Biochemist: Which surface of the target, a flavin reductase from Micromonosporaceae, does this antibody Fv cover?

The target sequence is: MLVPRTEHVGERPSWDCRVCGRPWPCATAKVELAEQYHHFSHGLSVYLGSCMIEAIDDWAAGTGGPPADLYERFLGWADPGIA

The starting heavy (HC) and light (LC) variable domains are: VH: EVQLVESGGGLVQPGGSLRLSCAASGFTFSDYNMNWVRQAPGKGLEWVGEIIKKKKKYTTHYAESVKGRFTISRDDSKNSLYLQMNSLKTEDTAVYYCAREGTSESYSMEESSGLDPWGQGTTVTVSS VL: DIVMTQTPLSLSVTPGQPASISCKSSQSVLPYLIARLLNWVLQKPGQSPQRLIYEATKRASGVPDRFSGSGSGTDFTLKISRVEAEDVGVYYCMQSFPPPTFGQGTKLEIK

Predicted complex (target, then binder):
């Protein structure tokens, strides 16, 4: 599995991007991940799915609870047929 | 009514410094990302930089043309946005606008929906 | 940086006639992301810019329904169904993907 090259990664436990401060995946992360994984979309889905699971666990430990629409946030943008 | 009012523009020599201010009213300033955009005389619009609403710190980003010379800051207790401009060049001559970043209407995340509103602008002239 | 290319750069229109302005994005990766970040801005003479359209198709508050945005992929269009005198100014497309960039502007005049 390719290691993600983008520096735009979610900072735990908030899952805000450590570079831009916006909710991760940020727009830059999306483009850079899509560019890196354009020939390996299954690997991208696995990576994003693991991030979503970690985010769910992080938010379950906190008091605020998870944001709405987790699938759309983490995975939906990477599947053009769903967007 | 939502308002943004820039101030601090003026005439400065190349190599000089100038600090712009933007006073915000009519909305919860601390909830919004803020931007600076400039327009050289007779030219189009050029993004200068942004400052993100505070999570654990304020994150800033800059256009390559100003990186290292300009610094964006904000004081949420005073509803104020600032642009510190150092090492000014003649190509920095422009009207400078502050603008509030709009938020997406989508359920899932905060994505930018452009800039709304814009202030009236303050003029910076860098000339020998 | 994403380049936004506008055509035409100047447009002279008889009142009551339609107008159309095109904007093309250089970003070919995830083009539907650009559509969600695509805006149209109007700068009337002597005024600061104002947002007209966001998310490619959604009118900002207070914008008349004669303005409409459309487009997909990398090609976007702003249409004015019937041009009025108050519509004069410079129209910019703007994309909000970092770093935000603007088209060159299209000057709309009444003839």
């Amino acid at each position: 599995m390719l290691v993600p090259r983008t520096e735009h990664v979610g900072e735990r436990p908030s899952w805000d991007c450590r570079v831009c401060g916006r909710p991760w995946p940020c727009a830059t992360a999306k483009v850079e991940l899509a560019e890196q994984y354009h020939h390996f979309s299954h690997g991208l889905s696995v990576y994003l799915g693991s991030c979503m699971i970690e985010a769910i666990d992080d938010w379950a430990a906190g008091t605020g609870g998870p944001p709405a629409d987790l699938y759309e946030r983490f995975l939906g943008w990477a599947d053009p047929g769903i967007a | 009514e939502v308002q943004l009012v820039e101030s601090g523009g003026g005439l400065v020599q190349p190599g000089g410094s100038l600090r712009l201010s933007c006073a915000a009213s009519g909305f919860t300033f601390s909830d919004y990302n803020m931007n600076w955009v400039r327009q050289a005389p007779g030219k189009g619009l050029e993004w200068v930089g942004e400052i993100i609403k505070k999570k654990k710190k304020y994150t800033t980003h800059y256009a390559e043309s100003v990186k290292g010379r300009f610094t964006i800051s904000r004081d949420d207790s005073k509803n104020s946005l600032y642009l510190q401009m150092n090492s000014l060049k003649t190509e920095d001559t422009a009207v400078y606008y502050c603008a509030r970043e709009g938020t997406s209407e989508s359920y899932s995340m905060e994505e930018s929906s452009g800039l709304d509103p814009w202030g009236q602008g303050t003029t910076v002239t860098v000339s020998s | 940086d994403i380049v936004m290319t506008q055509t035409p750069l100047s447009l002279s229109v008889t009142p009551g006639q339609p107008a159309s302005i095109s904007c093309k994005s250089s970003q070919s990766v995830l083009p539907y992301l650009i559509a969600r970040l695509l805006n149209w801005v109007l700068q009337k003479p002597g005024q600061s810019p104002q947002r007209l359209i966001y998310e490619a198709t959604k009118r900002a508050s207070g914008v008349p329904d004669r303005f409409s945005g459309s487009g997909s992929g990398t090609d976007f269009t702003l249409k004015i169904s019937r041009v009025e005198a108050e519509d004069v100014g410079v129209y910019y497309c703007m994309q909000s993907f970092p770093p935000p960039t603007f088209g060159q502007g299209t000057k709309l005049e009444i003839k």

Structural biologist: The modelled site spans the target's helical stretches at Ala27 to Glu35 and Glu72 to Trp77, plus loops around Asp16 to Pro23 and Pro67 to Asp69. Numbering runs sequentially along each chain, with no antibody scheme. All structures and binding changes here are computed rather than measured.

Biochemist: Call the best design at each point the parent. Tell me if swapping HC Ser108 to Phe compromises binding.

Structural biologist: No, predicted binding is about the same. Neither the start nor this CDR-H3 mutant settles into a reliable pose, so there are no contacts to compare. The start remains the parent.

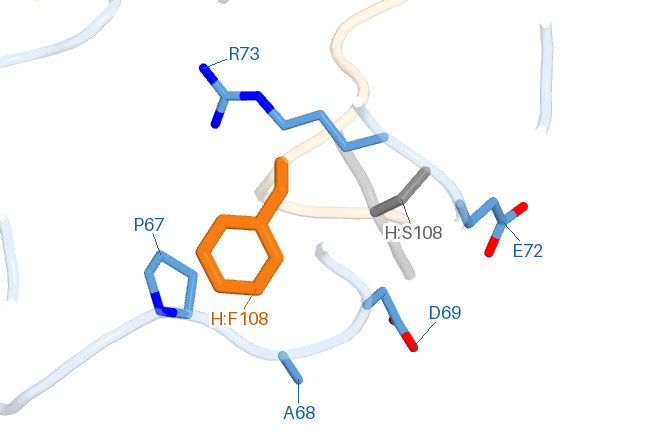
HC Ser108 to Phe, with the old side chain gray, the new one orange, and target residues including Asp69, Glu72 and Arg73 blue. These views use one predicted model apiece and draw its polar contacts as dashes; the text counts only contacts that most of the models share.

Biochemist: Any binding penalty from LC Tyr32 to Lys?

Structural biologist: None; the prediction is a bonus, and this mutant becomes the parent. Where the pose was uncertain before, the CDR-L1 lysine now rests against Ala83, the target's last residue. A flexible, positive side chain may suit that chain end better than a bulky ring.

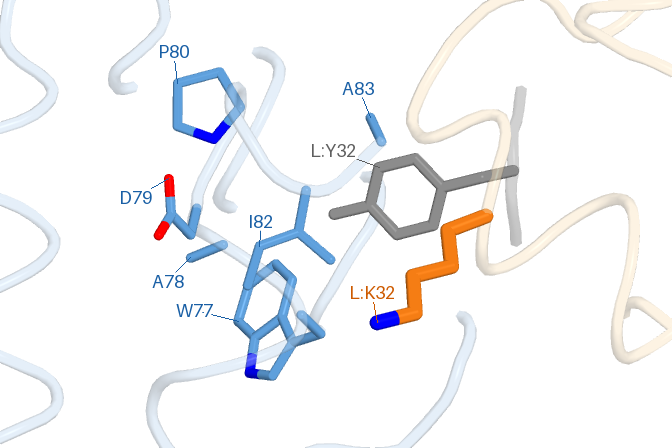
LC Tyr32 to Lys, with target residues including Trp77, Asp79 and Ala83.

Biochemist: Tag the mutant combining HC Ile52 to Tyr and HC Lys56 to Trp: better, worse or tie.

Structural biologist: Far worse, as modelled. In the parent's CDR-H2, HC Ile52 grazes target Cys20 and Arg22, while HC Lys56 grazes target Asp16 and Gly21. The mutant cannot be placed reliably. Two large aromatics may crowd this target loop, but I can't blame either alone.

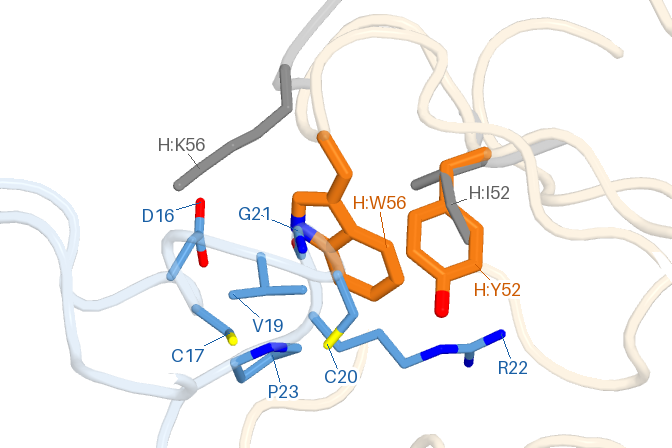
HC Ile52 to Tyr and HC Lys56 to Trp, laid onto the parent's pose, with target Asp16, Cys20, Gly21 and Arg22.

Biochemist: Is LC Leu30 to Val expected to increase affinity?

Structural biologist: No; a decrease is expected. This CDR-L1 leucine nestles among target Lys30, Val31, Ala34 and Trp77, and with valine the pose becomes uncertain. Valine is also hydrophobic, but probably too short to fill that space.

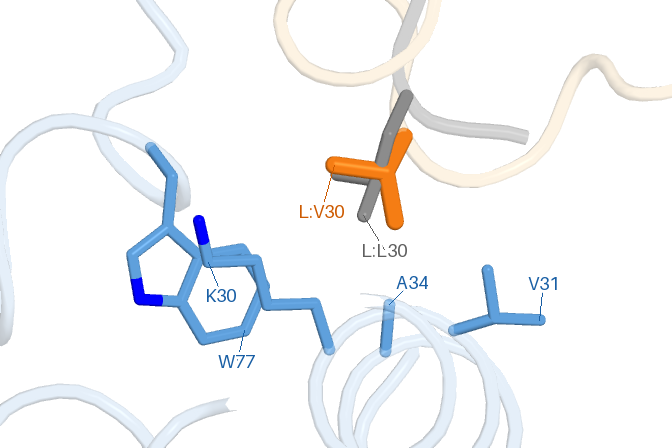
LC Leu30 to Val, with target Lys30, Val31, Ala34 and Trp77.

Biochemist: Does LC Leu30 to Thr compromise binding?

Structural biologist: Yes, predicted binding suffers badly. Leucine's packing against those same target residues gives way to an unsettled pose. Threonine is shaped like valine and adds a hydroxyl, so it likely combines short reach with unwelcome polarity.

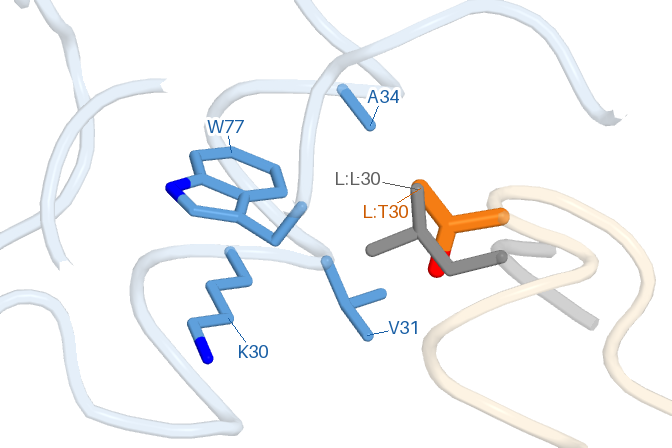
LC Leu30 to Thr, with target Lys30, Val31, Ala34 and Trp77.

Biochemist: Is there a penalty for HC Tyr107 to Ser?

Structural biologist: No, a computed gain, and the swap is carried forward. The CDR-H3 tyrosine lies against target Pro67, whereas serine only brushes target Asp69, and HC Ser108 loses its packing on target Arg73. Those thinner contacts don't explain the gain; perhaps the loop sits more easily without the ring.

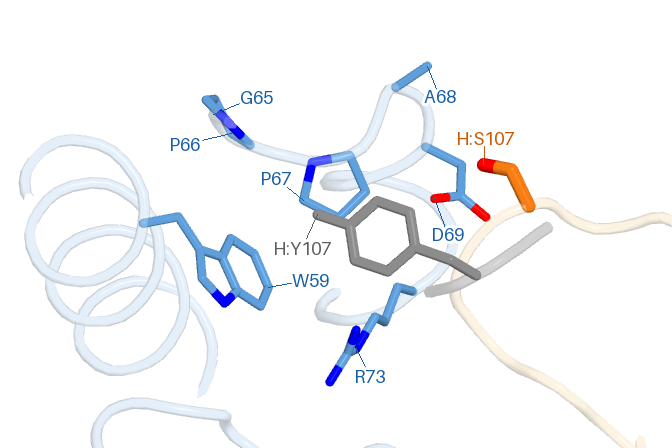
HC Tyr107 to Ser, with target residues including Pro67, Asp69 and Arg73.

Biochemist: Better, worse or tie for LC Arg36 to Glu?

Structural biologist: Much worse, by prediction. This CDR-L1 arginine sits near target Lys30, positive beside positive, so reversing the charge looks attractive. Yet glutamate finds no stable target contact, and HC Met109 comes away from target Glu72. Simple charge pairing doesn't account for this.

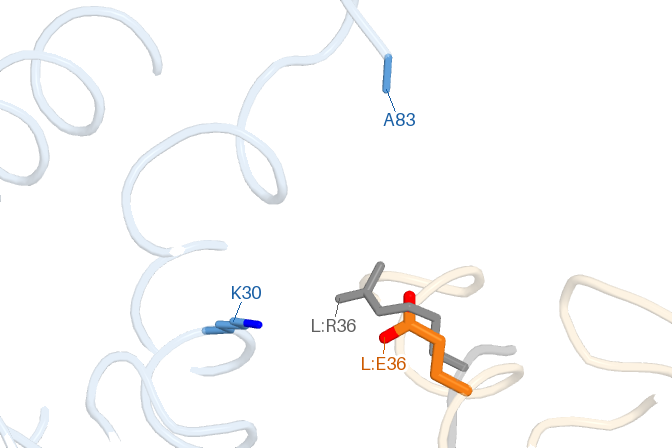
LC Arg36 to Glu, with target Lys30 and Ala83.

Biochemist: Should we expect higher affinity from LC Phe97 to Thr?

Structural biologist: No, lower affinity is expected. The CDR-L3 ring covers target Ala27, Thr28 and Val31; threonine reaches only Ala27. LC Val29 shifts from target Val31 to Ala34, and HC Met109 loses target Glu72. A new hydrogen bond from LC Gln27 to target Glu35 apparently cannot repay the lost packing.

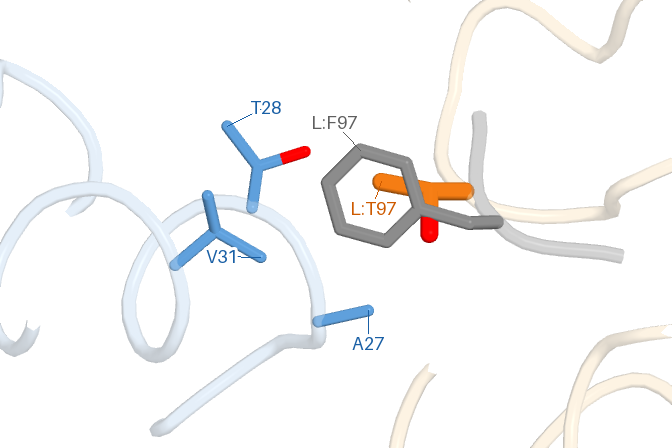
LC Phe97 to Thr, with target Ala27, Thr28 and Val31.

Biochemist: Tell me whether LC Arg36 to Tyr compromises binding.

Structural biologist: It does, severely, in the prediction. The like charge beside target Lys30 is gone, but so is any dependable pose. With glutamate and tyrosine both losing, I suspect arginine supports the binder's loop arrangement, though its target contacts don't show that.

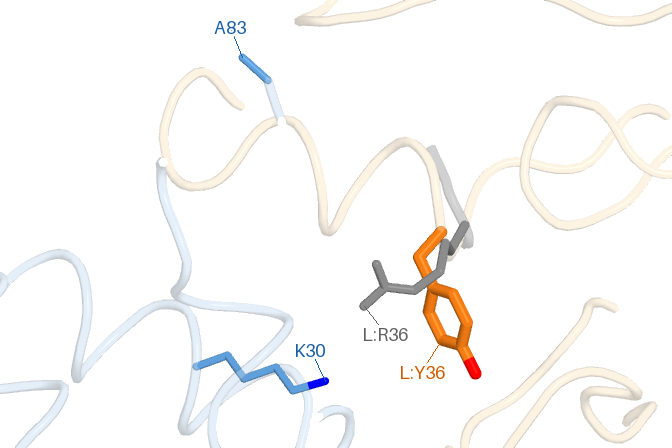
LC Arg36 to Tyr, with target Lys30 and Ala83.

Biochemist: Any cost to binding from HC Glu110 to Ile?

Structural biologist: Yes, a predicted penalty. In CDR-H3, isoleucine keeps glutamate's contact with target Pro23 and adds target Arg73. HC Lys54 and HC Lys57 gain salt bridges to target Asp16 and Glu11, respectively. However, HC Lys55 loses its packing and salt bridge with target Asp16, and HC Met109 loses target Glu72. The rearrangement seems to cost more than it returns.

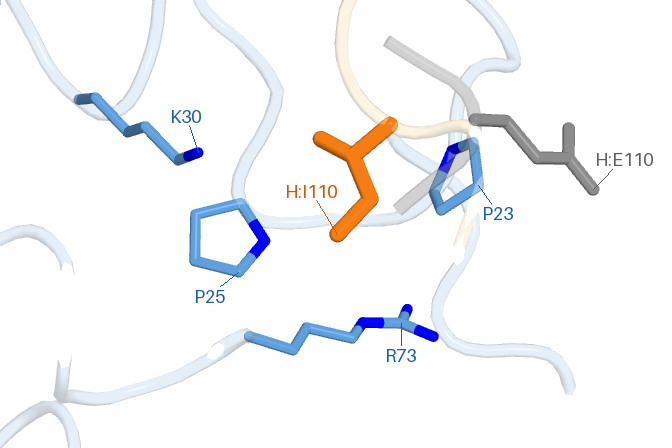
HC Glu110 to Ile, with target Pro23, Pro25, Lys30 and Arg73.

Biochemist: Tag LC Leu30 to Gly as better, worse or tie.

Structural biologist: Worse, by a wide computed margin. Glycine leaves no side chain for the patch around target Val31 and Trp77, and no convincing pose emerges. It may also loosen CDR-L1.

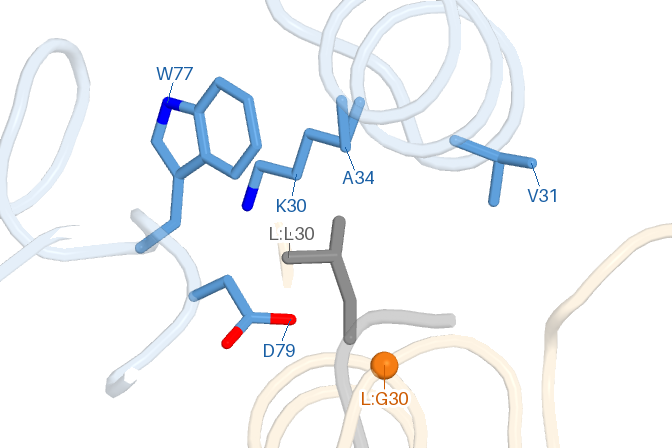
LC Leu30 to Gly, with target residues including Val31, Ala34 and Trp77.

Biochemist: Is HC Ile52 to Leu, together with HC Ser107 to Asn, expected to increase affinity?

Structural biologist: Yes, an increase is expected, and both swaps enter the parent. Isoleucine only skims target Cys20, Gly21 and Arg22, while leucine packs against the latter two. Asparagine likewise firms up serine's faint contact with target Asp69. HC Lys56 takes over packing and salt bridging with target Asp16 from HC Lys55, and also meets target Pro23. Both new side chains may reach the surface better, but their contributions can't be separated.

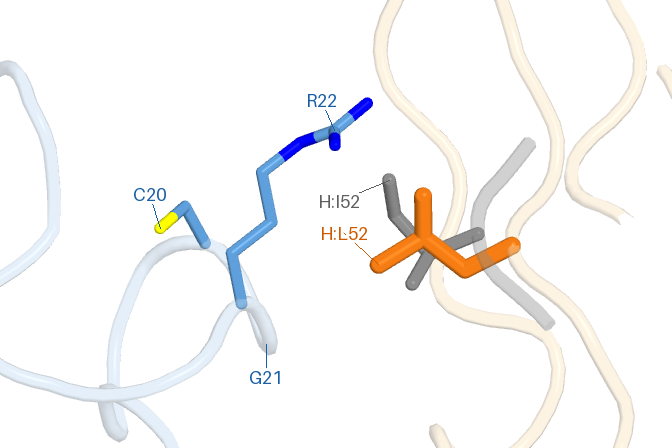
HC Ile52 to Leu, with target Cys20, Gly21 and Arg22.

Biochemist: Does LC Pro98 to Ala compromise binding?

Structural biologist: Yes, modelled binding falls sharply. Either residue makes only glancing contact with target Ala27 and Thr28, so direct contacts don't explain it. LC Val29 does lose target Val31, suggesting that proline's rigidity in CDR-L3 helps position the neighbouring loop.

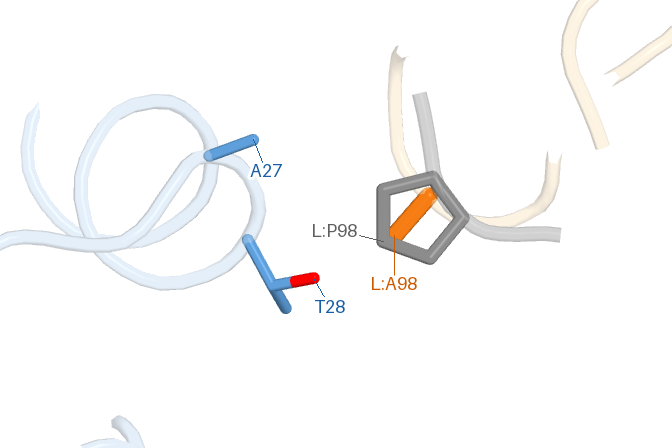
LC Pro98 to Ala, with target Ala27 and Thr28.

Biochemist: Any penalty from pairing HC Leu52 to Lys with LC Val29 to Thr?

Structural biologist: Yes, a heavy one is predicted. The parent's leucine lies on target Gly21 and Arg22, and its CDR-L1 valine on target Val31 and Glu35; the mutant has no trustworthy pose. Lysine may repel target Arg22, and threonine may weaken hydrophobic packing. Either or both could be responsible.

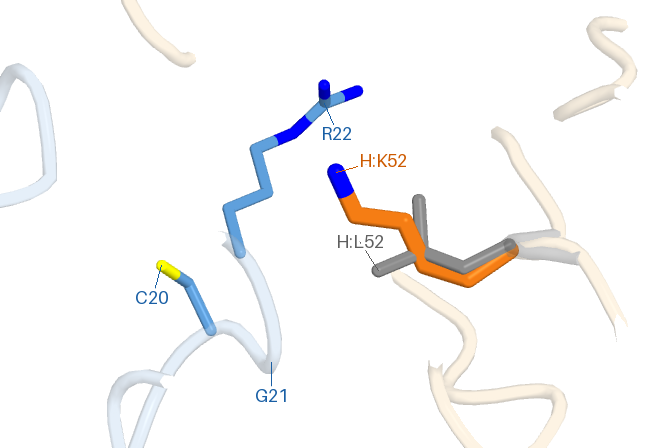
HC Leu52 to Lys, laid onto the parent's pose, with target Cys20, Gly21 and Arg22.

Biochemist: And LC Val29 to Arg: better, worse or tie?

Structural biologist: Far worse, as computed. Arginine trades valine's contacts with target Val31 and Glu35 for target Ala34 and His38. LC Arg36 gains a salt bridge to target Glu72, but HC Glu111 loses its own to target Lys30, and LC Leu33 leaves target Ala27 and Lys30. The long side chain probably displaces the loop along the helix.

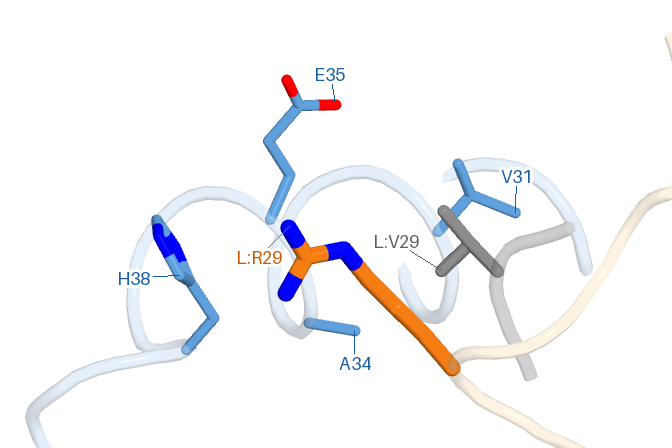
LC Val29 to Arg, with target Val31, Ala34, Glu35 and His38.

Biochemist: Which design ranks best overall?

Structural biologist: The one that differs from the start by LC Tyr32 to Lys, HC Ile52 to Leu and HC Tyr107 to Asn. Its predicted binding is far better than the start's, with a confidently modelled interface.

Its sequence is: VH: EVQLVESGGGLVQPGGSLRLSCAASGFTFSDYNMNWVRQAPGKGLEWVGEILKKKKKYTTHYAESVKGRFTISRDDSKNSLYLQMNSLKTEDTAVYYCAREGTSESNSMEESSGLDPWGQGTTVTVSS VL: DIVMTQTPLSLSVTPGQPASISCKSSQSVLPKLIARLLNWVLQKPGQSPQRLIYEATKRASGVPDRFSGSGSGTDFTLKISRVEAEDVGVYYCMQSFPPPTFGQGTKLEIK

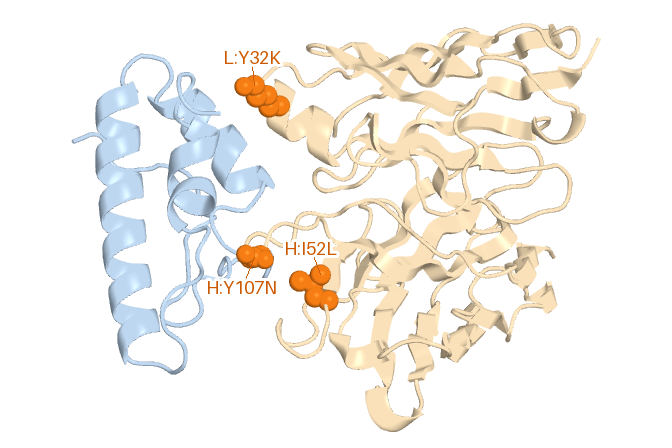
The whole final complex, with the target pale blue, the binder pale orange, and side chains that differ from the start as orange spheres.

Biochemist: So what does this target want from a binder?

Structural biologist: On the target's helical face, from Ala27 to Glu35 and across to Trp77, the predictions favor well-fitted hydrophobic side chains: LC Val29, LC Leu30, LC Leu33 and LC Phe97.

Nearby, they favor complementary charges. HC Glu50 and HC Glu101 pair with target Arg22, HC Glu111 with target Lys30, and HC Lys56 with target Asp16. HC Leu52 packs beside target Arg22, and framework HC His61 hydrogen bonds to the backbone of target Cys20. In CDR-H3, a modest polar residue suits HC position 107, HC Ser108 hydrogen bonds to target Asp69 and Arg73, and HC Met109 lies against target Glu72 and Arg73.

They also favor keeping LC Lys32, LC Arg36, LC Pro98 and HC Glu110, although the final contacts say little about why. Avoid shrinking LC Leu30 or LC Phe97, or putting a long, charged residue at LC position 29, and be wary of paired aromatics at HC positions 52 and 56.